Antibody Fv variants against a rhodanese-related sulfurtransferase

The target is a rhodanese-related sulfurtransferase from Cyanophyceae: MINGSRSGHMSLLHGSDFLQKAAAARLQIREVDAKGVKHLIADGATVIDVREAEEFEAGHIPGAINVRSSILSQQAPRILKDQAHSLVVVCAGGNRSAIAALELQALGYTAVASLQAGLRDWPDALVRPVAAGC

The starting binder, its heavy and light chains each numbered sequentially, is: VH: QVQLVQSGAEVKKPGASVKVSCKGSGYTFTSHDMHWVRQAPGQRLEWIGEILTKSGQAYYNQKFKGRVTLTVDISASTAYMELSSLRSEDTAVYYCARDVNIGRLGNALDVWGQGTLVTVSS VL: DVVMTQSPLSLPVTPGEPASISCRSSQSLLPKLWLKFFNWYLQKPGQSPQLLIYGVSNRASGVPDRFSGSGSGTDFTLKISRVEAEDVGVYYCMQISVLSDTFGQGTKVEIK

The predicted pose of the binder on its target:
């Protein structure tokens, strides 16, 4: 049959190189589902949201900090100085966070997990930042 | 005792460069990163940047990007800040300050140098 | 771009009385991690700054218990329960963030 899945157009919009990178990263990292993220948070993990600021401001996991994926590898050494600290990396669909998790491992972070299916399937209410001044 | 000792005061003309040193003693130099902060007369403290003493990787306030260079000499337990293309508004006291990790996360500047006055005048 | 706004900028006090200094961040620090990056410094006359309070509410080593810090979100407060003459100087709040660190304008505490 000639009519295969056309979900691949979204892959072309993100570039096939990006999706190949994400697939390769997923083979080398720890992935968890939403239940796993909640357990890690309860055990003291820090949630790193690697989406763009606008995505984060529209809703995120309570207590997450936003460090967009394009700057994470440069900025992590000065913000996250304890490389043994437990980290959970999240994004919308799990691809950016998988790549980011591999980058953190390459920098020497020893306790990194990535949310496999991303925030689109997050089961609880997301929060927004409190507006400054009121 | 932990101590940061900075180089002496400097007088410079506009367009010149200045290099301030900060020698750490009483601790393992590479176990703490180093910040640089300045204070113009009558003004607030202003962050210039941070250097990771183990790797030499530096981070800069965007205001100074392109004019400031942070370096370390681990064997001398010394950090350096070089500011180029000096202007009269760069007249300030320049401080080094040691970063301390608080718990697993969080940071503060627990030990400060005595400050180095840099005066830029024609 | 984070802006830290202190109030008041000048605080004349009578020794023995309480003092309170406010710091407002243009960006919320509700994420628990970022509260660990909010600190207070004291610069006594003619001296370098010294760490006073770290992580919003924790006193640095050697800081008397008359100093206390509190706050969340965008609003933070440093209190001195009974001001002593040695407490004069300029108080700065500071926040470390992803791209830069930012100090408040300073609050000058002086004896009336």
């Amino acid at each position: 049959m000639i009519n295969g899945s056309r979900s691949g157009h979204m892959s072309l919009l993100h570039g096939s190189d990006f999706l190949q990178k994400a697939a390769a990263a997923r083979l080398q990292i720890r992935e968890v589902d939403a239940k796993g993220v909640k357990h890690l948070i309860a055990d003291g993990a820090t949630v790193i949201d690697v989406r763009e600021a606008e995505e984060f401001e529209a809703g995120h996991i309570p207590g997450a900090i936003n460090v967009r994926s394009s700057i994470l590898s440069q900025q992590a050494p000065r913000i996250l100085k304890d490389q043994a600290h437990s980290l959970v990396v999240v994004c919308a669909g799990g691809n950016r966070s998988a790549i980011a998790a591999l980058e953190l491992q390459a920098l020497g972070y020893t306790a990194v997990a990535s949310l496999q299916a991303g925030l689109r399937d997050w089961p609880d209410a997301l929060v927004r930042p409190v507006a400054a001044g009121c | 005792q932990v101590q940061l000792v900075q180089s002496g005061a400097e007088v410079k003309k506009p367009g010149a460069s200045v290099k301030v040193s900060c020698k750490g003693s009483g601790y393992t130099f590479t176990s703490h990163d180093m910040h640089w902060v300045r204070q113009a007369p009558g003004q607030r403290l202003e962050w210039i940047g941070e250097i990771l003493t183990k790797s030499g990787q530096a981070y800069y306030n965007q205001k100074f990007k392109g004019r400031v260079t942070l370096t370390v000499d681990i064997s001398a337990s010394t950090a350096y800040m070089e500011l180029s293309s000096l202007r009269s508004e760069d007249t300030a006291v320049y401080y080094c300050a040691r970063d301390v990790n608080i718990g697993r996360l969080g940071n503060a500047l627990d030990v400060w140098g005595q400050g180095t006055l840099v005066t830029v005048s024609s | 771009d984070v802006v830290m706004t202190q109030s008041p900028l000048s605080l004349p006090v009578t020794p023995g009385e309480p003092a309170s200094i406010s710091c407002r961040s243009s960006q919320s620090l509700l994420p628990k991690l970022w509260l660990k990056f909010f600190n207070w410094y004291l610069q006594k006359p003619g001296q370098s700054p010294q760490l006073l309070i770290y992580g919003v509410s924790n006193r640095a080593s050697g800081v008397p218990d008359r100093f206390s810090g509190s706050g969340s979100g965008t609003d933070f407060t440093l209190k001195i329960s009974r001001v002593e003459a040695e407490d004069v100087g300029v108080y700065y709040c500071m926040q470390i963030s992803v791209l830069s660190d930012t100090f408040g304008q300073g609050t000058k505490v002086e004896i009336k």

Every structure here, and every verdict on whether an edit helps, harms or preserves binding, is computed rather than measured.

The first step is heavy R104H in CDR-H3, where the arginine only grazes target D82 and H85. The edit is predicted to leave binding about as it is. The histidine rests against target H85 and heavy L105 reaches target T46, while heavy E50 loses its packing on target R78. These changes may cancel out, and the starting design stays.

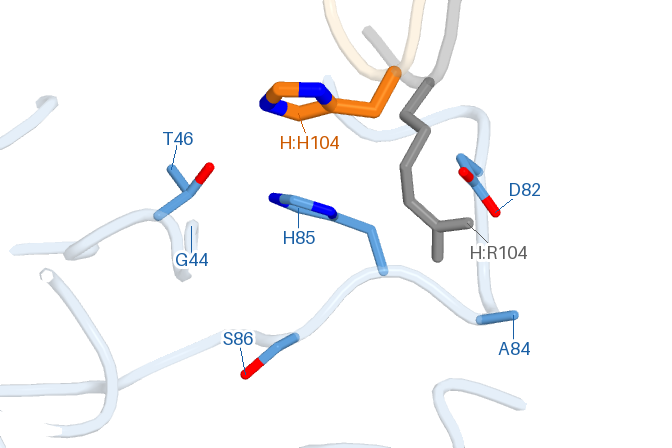
Heavy R104H near target D82 and H85, with the old side chain in gray, the new one in orange and target residues in blue. Each close-up shows one of several predicted models, with close polar atoms joined by dashes; the text goes by what most predictions agree on, which may be fewer bonds.

Next comes heavy D33E + heavy D99Y. D33, in CDR-H1, forms a salt bridge with target K81, which D99, in CDR-H3, only brushes. The modelled interaction suffers greatly, and the variant cannot be placed on the target with confidence. Larger side chains may crowd the lysine, but the blame cannot be assigned to either edit.

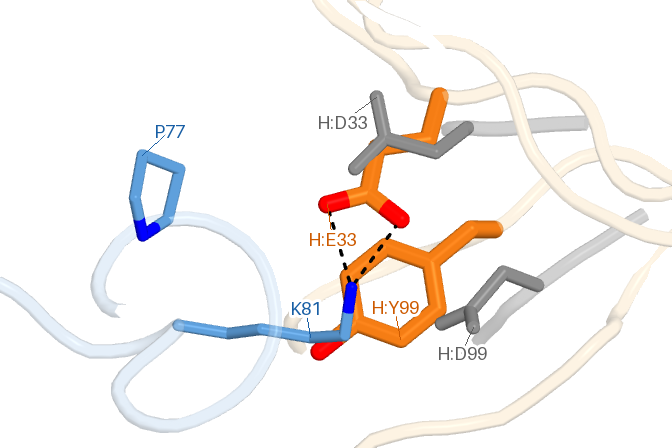
Heavy D33E + heavy D99Y with target P77 and K81.

In heavy Y59M + light S28R, the original CDR-H2 tyrosine hydrogen-bonds to the backbone of target Q74 and lies against Q74, Q75 and R78. The CDR-L1 serine just reaches target V130. The pair is predicted to fall far short of the starting design, and no reliable pose emerges. Losing the tyrosine's ring and hydroxyl is a plausible cause, though the new arginine could also contribute.

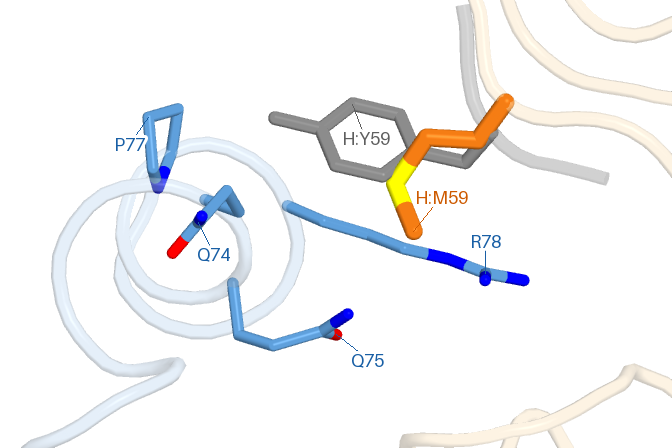
Heavy Y59M with target Q74, Q75, P77 and R78.

Heavy D33I changes only the aspartate that pairs with target K81. This variant is expected to bind far less avidly than the starting design. Its pose is uncertain, but isoleucine cannot form a salt bridge, which suggests that the lysine needs a charged partner here.

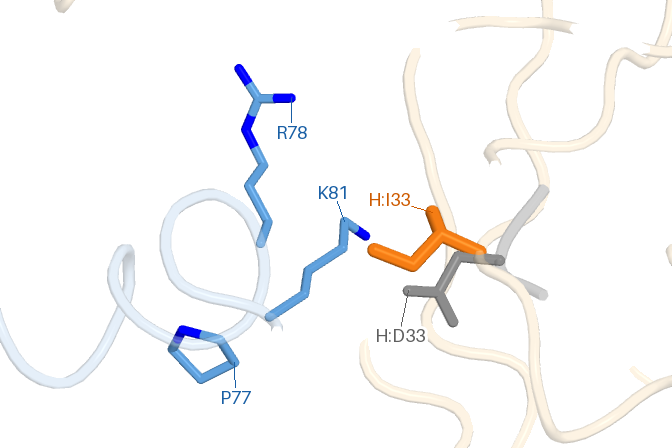
Heavy D33I, laid onto the earlier design's pose, with target P77, R78 and K81.

Light W34F replaces a CDR-L1 tryptophan that sits against target I65. The prediction is binding on par with the starting design, which is retained. Phenylalanine covers the same isoleucine, so a smaller aromatic ring seems enough for this hydrophobic spot.

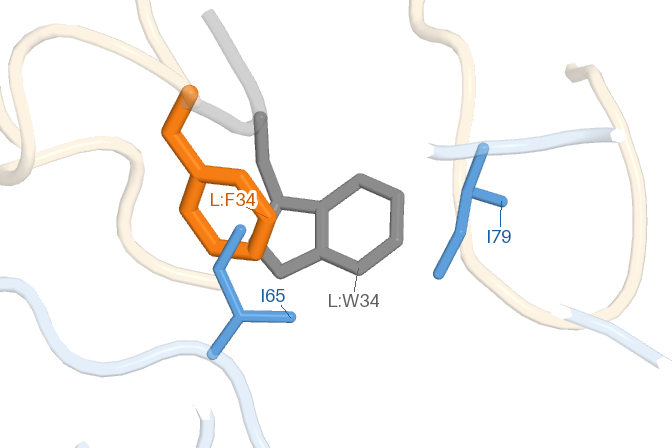
Light W34F with target I65 and I79.

Light V98S alters a CDR-L3 valine nestled against target V67 and Q75. The edit weakens predicted binding. Serine only skims target N66, V67, Q75 and I79, and heavy E50 loses its packing against target R78. A small polar group probably fills this partly hydrophobic site less well than a branched carbon chain.

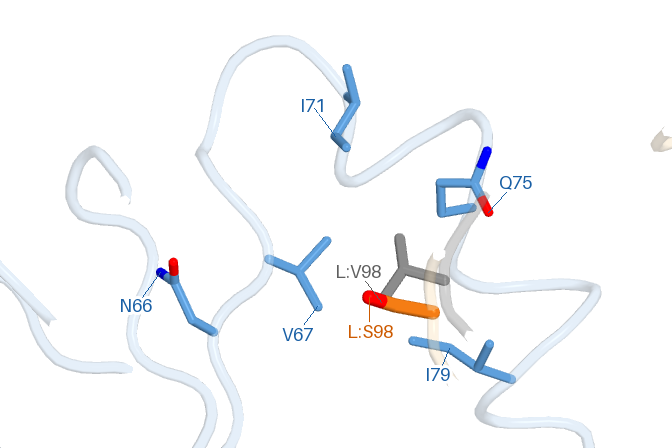
Light V98S with target N66, V67, Q75 and I79.

Light F37R changes a CDR-L1 phenylalanine in marginal contact with target I79. The modelled interaction benefits, and this becomes the best design so far. The arginine hydrogen-bonds to the backbone of target I79, light P31 gains packing on target I65, and light V98 adds a backbone hydrogen bond with target R78. The likely reason is that a long hydrogen-bond donor can satisfy a backbone carbonyl, which a phenyl ring cannot do.

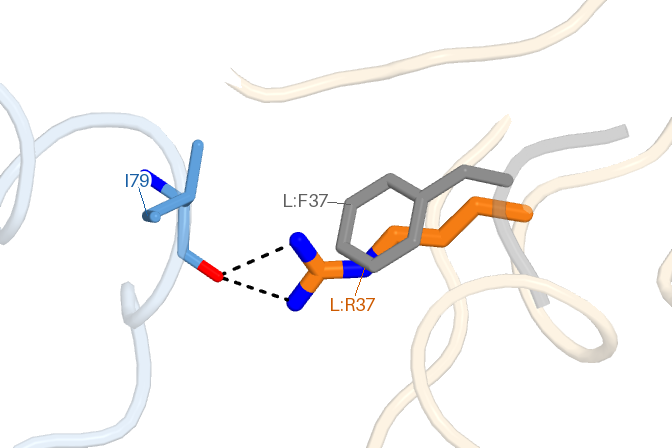
Light F37R with target I79.

On that background, heavy L105F enlarges a CDR-H3 leucine that leans on target H85. In the predictions it underperforms the best design so far. The phenylalanine still meets target H85, and heavy D99 even gains a salt bridge with target K81, so the contacts do not explain the decline.

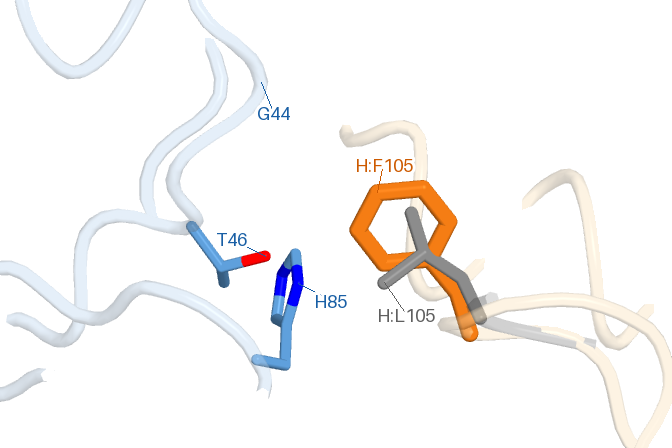
Heavy L105F with target G44, T46 and H85.

Light P31Q replaces a CDR-L1 proline lying against target G63 and I65. The variant is expected to bind less tightly than the best design so far. Glutamine keeps the I65 contact and hydrogen-bonds to the backbone of target A64, and heavy D99 again pairs with target K81. Fitting and ordering a long, flexible side chain may cost more than these bonds return.

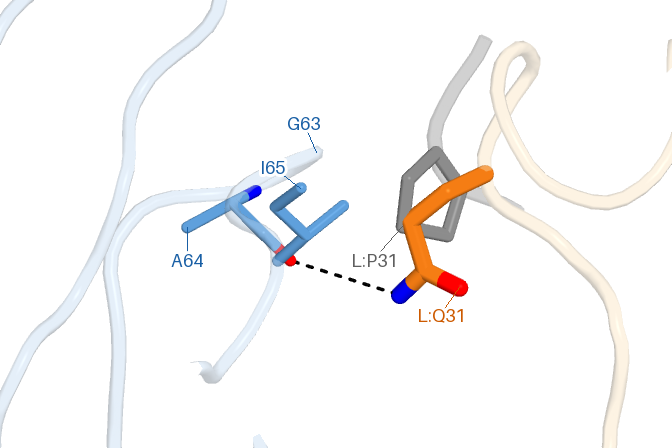
Light P31Q with target G63, A64 and I65.

Heavy D99L + light P31N changes the same proline along with the aspartate at the edge of target K81. Predicted binding is level with the best design so far, and neither edit is kept. The leucine packs against target K81, while the asparagine hydrogen-bonds to the backbone of target G63 and still meets I65. Light V98 loses its packing on target Q75. The edits could each be neutral or could offset one another.

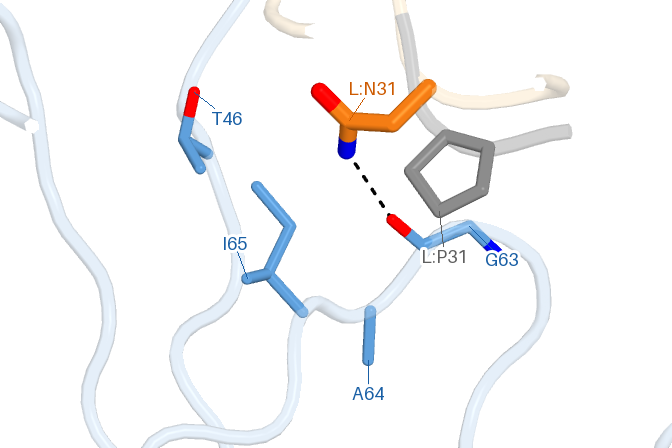
Light P31N with target G63, A64 and I65.

The next step is heavy N107L + light L30D. At this stage the CDR-H3 asparagine scarcely reaches target K81, and the CDR-L1 leucine has no lasting target contact. Together the edits strengthen predicted binding, and both are carried forward. Heavy L107 packs against target K81, heavy D99 forms a salt bridge with that lysine, and light D30 grazes target V130. Lysine has a hydrocarbon stem and a charged tip, so a leucine and an aspartate may suit it well, although neither edit is tested alone.

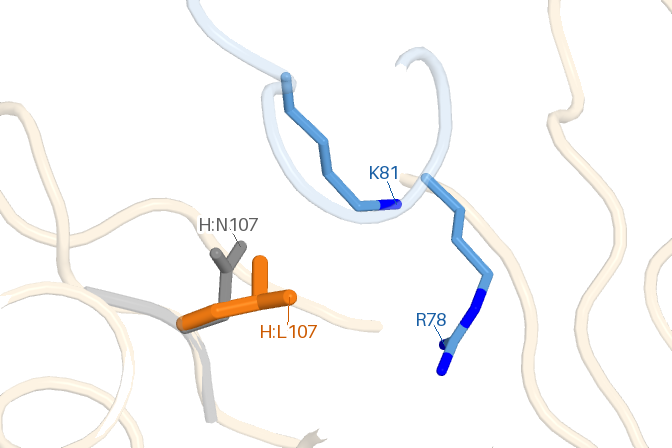
Heavy N107L with target R78 and K81.

Heavy D99W replaces the aspartate that now pairs with target K81. The computed interaction suffers badly. Tryptophan lies against the lysine, but the salt bridge is gone, as is the packing of heavy L105 on target H85, heavy L107 on target K81 and light L99 on target Q75. Since leucine was tolerated here in an earlier pair, bulk that displaces neighbours may matter as well as lost charge.

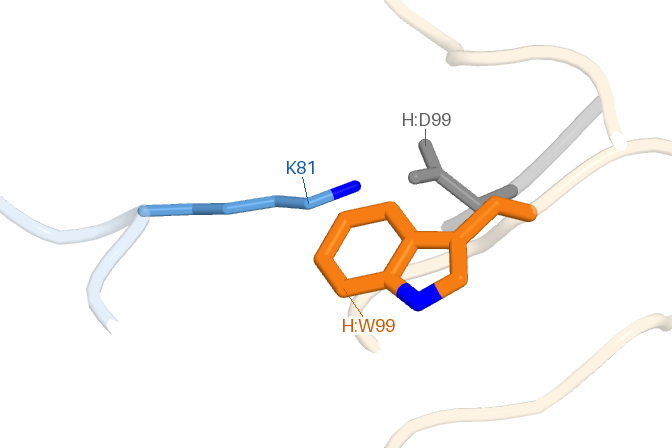
Heavy D99W with target K81.

Light L99Q changes a CDR-L3 leucine resting on target Q75. The variant roughly matches the best design so far in the predictions and is not adopted. Glutamine makes only a glancing contact with target R78, which suggests that the leucine's packing contributes little.

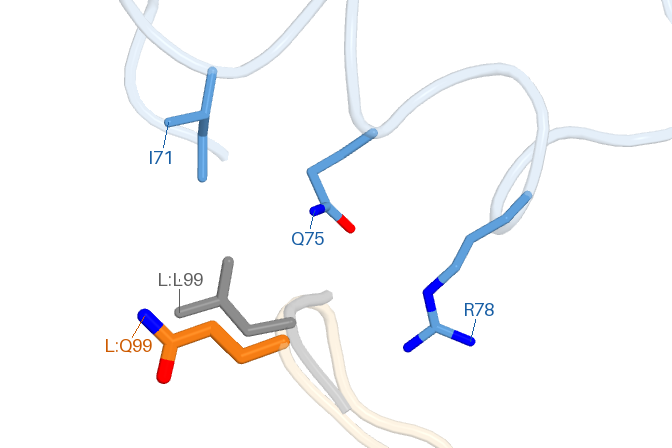
Light L99Q with target I71, Q75 and R78.

Light W34S replaces the tryptophan, which by now covers both target I65 and I79. The variant is predicted to bind less avidly than the best design so far. Serine makes no stable contact, and packing is also lost between light P31 and target I65 and between light V98 and target Q75. Read alongside W34F, this points to a need for a sizeable hydrophobic side chain.

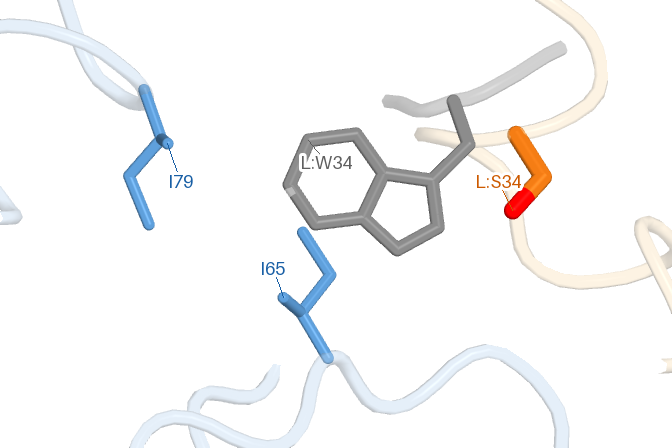
Light W34S with target I65 and I79.

Light P31S returns to the proline against target G63 and I65. The variant is expected to show stronger binding than the best design so far, and takes its place. Serine hydrogen-bonds to the backbone of target G63, light S28 settles against target V130, and light S100 gains a backbone hydrogen bond with target R78. Glutamine and asparagine also bonded to the target backbone, so serine's advantage may lie in doing so with little bulk.

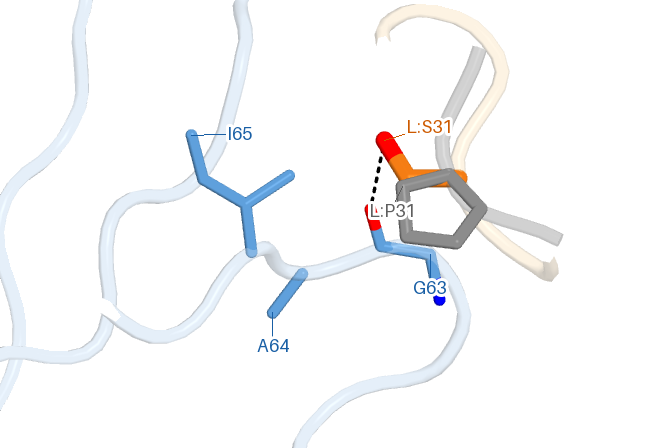
Light P31S with target G63, A64 and I65.

Light S97D alters a CDR-L3 serine whose backbone hydrogen-bonds to target R78. The edit weakens computed binding. That bond survives and light V98 gains packing on target I79, but light S100 loses its bond to target R78 and light L99 its packing on target Q75. With heavy E50 and light D101 already serving the arginine, another acid may merely disturb the loop.

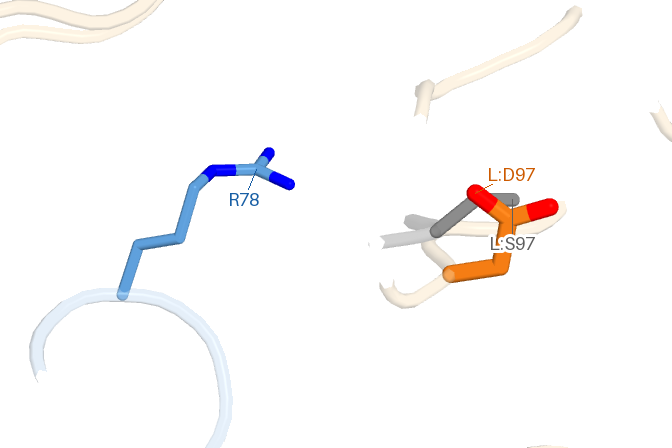
Light S97D with target R78.

In heavy N101G + light R37K, the original CDR-H3 asparagine brushes target K81, and the arginine bonds to the backbone of target I79. The modelled interaction is essentially unaffected, and the pair is not kept. Glycine has no steady contact, while lysine preserves the backbone bond. Light W34 gains packing on target I79, and heavy L52 loses it on target R78. Either long, positively charged donor appears to serve at light 37.

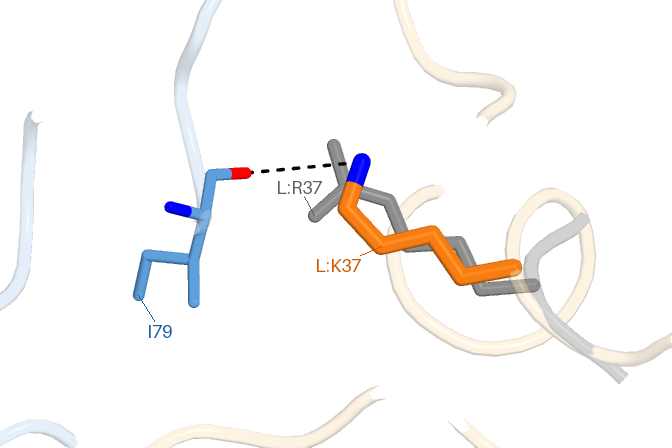
Light R37K with target I79.

The best design overall carries heavy N107L + light L30D + light P31S + light F37R. It is predicted to bind far better than the start, with a confidently modelled interface.

Its sequence is: VH: QVQLVQSGAEVKKPGASVKVSCKGSGYTFTSHDMHWVRQAPGQRLEWIGEILTKSGQAYYNQKFKGRVTLTVDISASTAYMELSSLRSEDTAVYYCARDVNIGRLGLALDVWGQGTLVTVSS VL: DVVMTQSPLSLPVTPGEPASISCRSSQSLDSKLWLKRFNWYLQKPGQSPQLLIYGVSNRASGVPDRFSGSGSGTDFTLKISRVEAEDVGVYYCMQISVLSDTFGQGTKVEIK

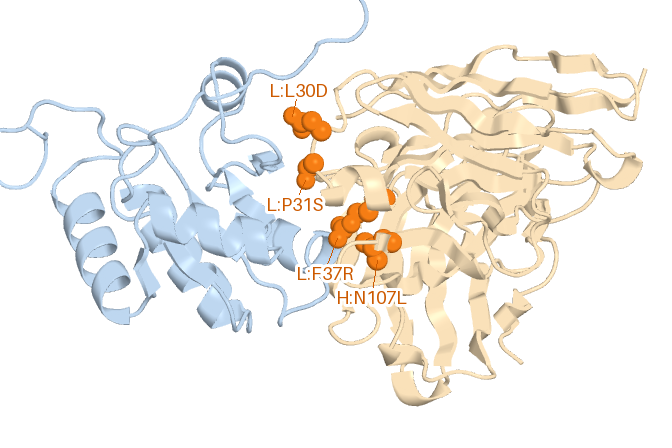
The final complex, with the target in pale blue, the binder in pale orange and side chains that differ from the start as orange spheres.

The predictions favor a binder built around target R78 and K81. Acids meet their charges, with heavy D33, E50 and D99 at K81 and heavy E50 and light D101 at R78, while the CDR-L3 backbone adds hydrogen bonds to R78. Hydrophobic side chains pack alongside, heavy L107 against K81 and heavy W47 and L52 against R78. Heavy Y59 offers both a ring and a hydrogen bond to the target helix around Q74.

On the light chain, they favor an aromatic ring at 34 against target I65 and a compact hydrophobic residue at 98 against target V67. They also favor donors sized to reach the target backbone: a short serine at 31 for G63, and a long arginine, or perhaps lysine, at 37 for I79.

They disfavor a hydrophobic replacement for heavy D33, bulky rings at heavy 99 or 105, serine at light 34 or 98, glutamine at light 31, an extra acid at light 97 and, less certainly, the loss of heavy Y59. A new contact alone does not ensure better predicted binding, so each edit is best judged together with its effect on its neighbours.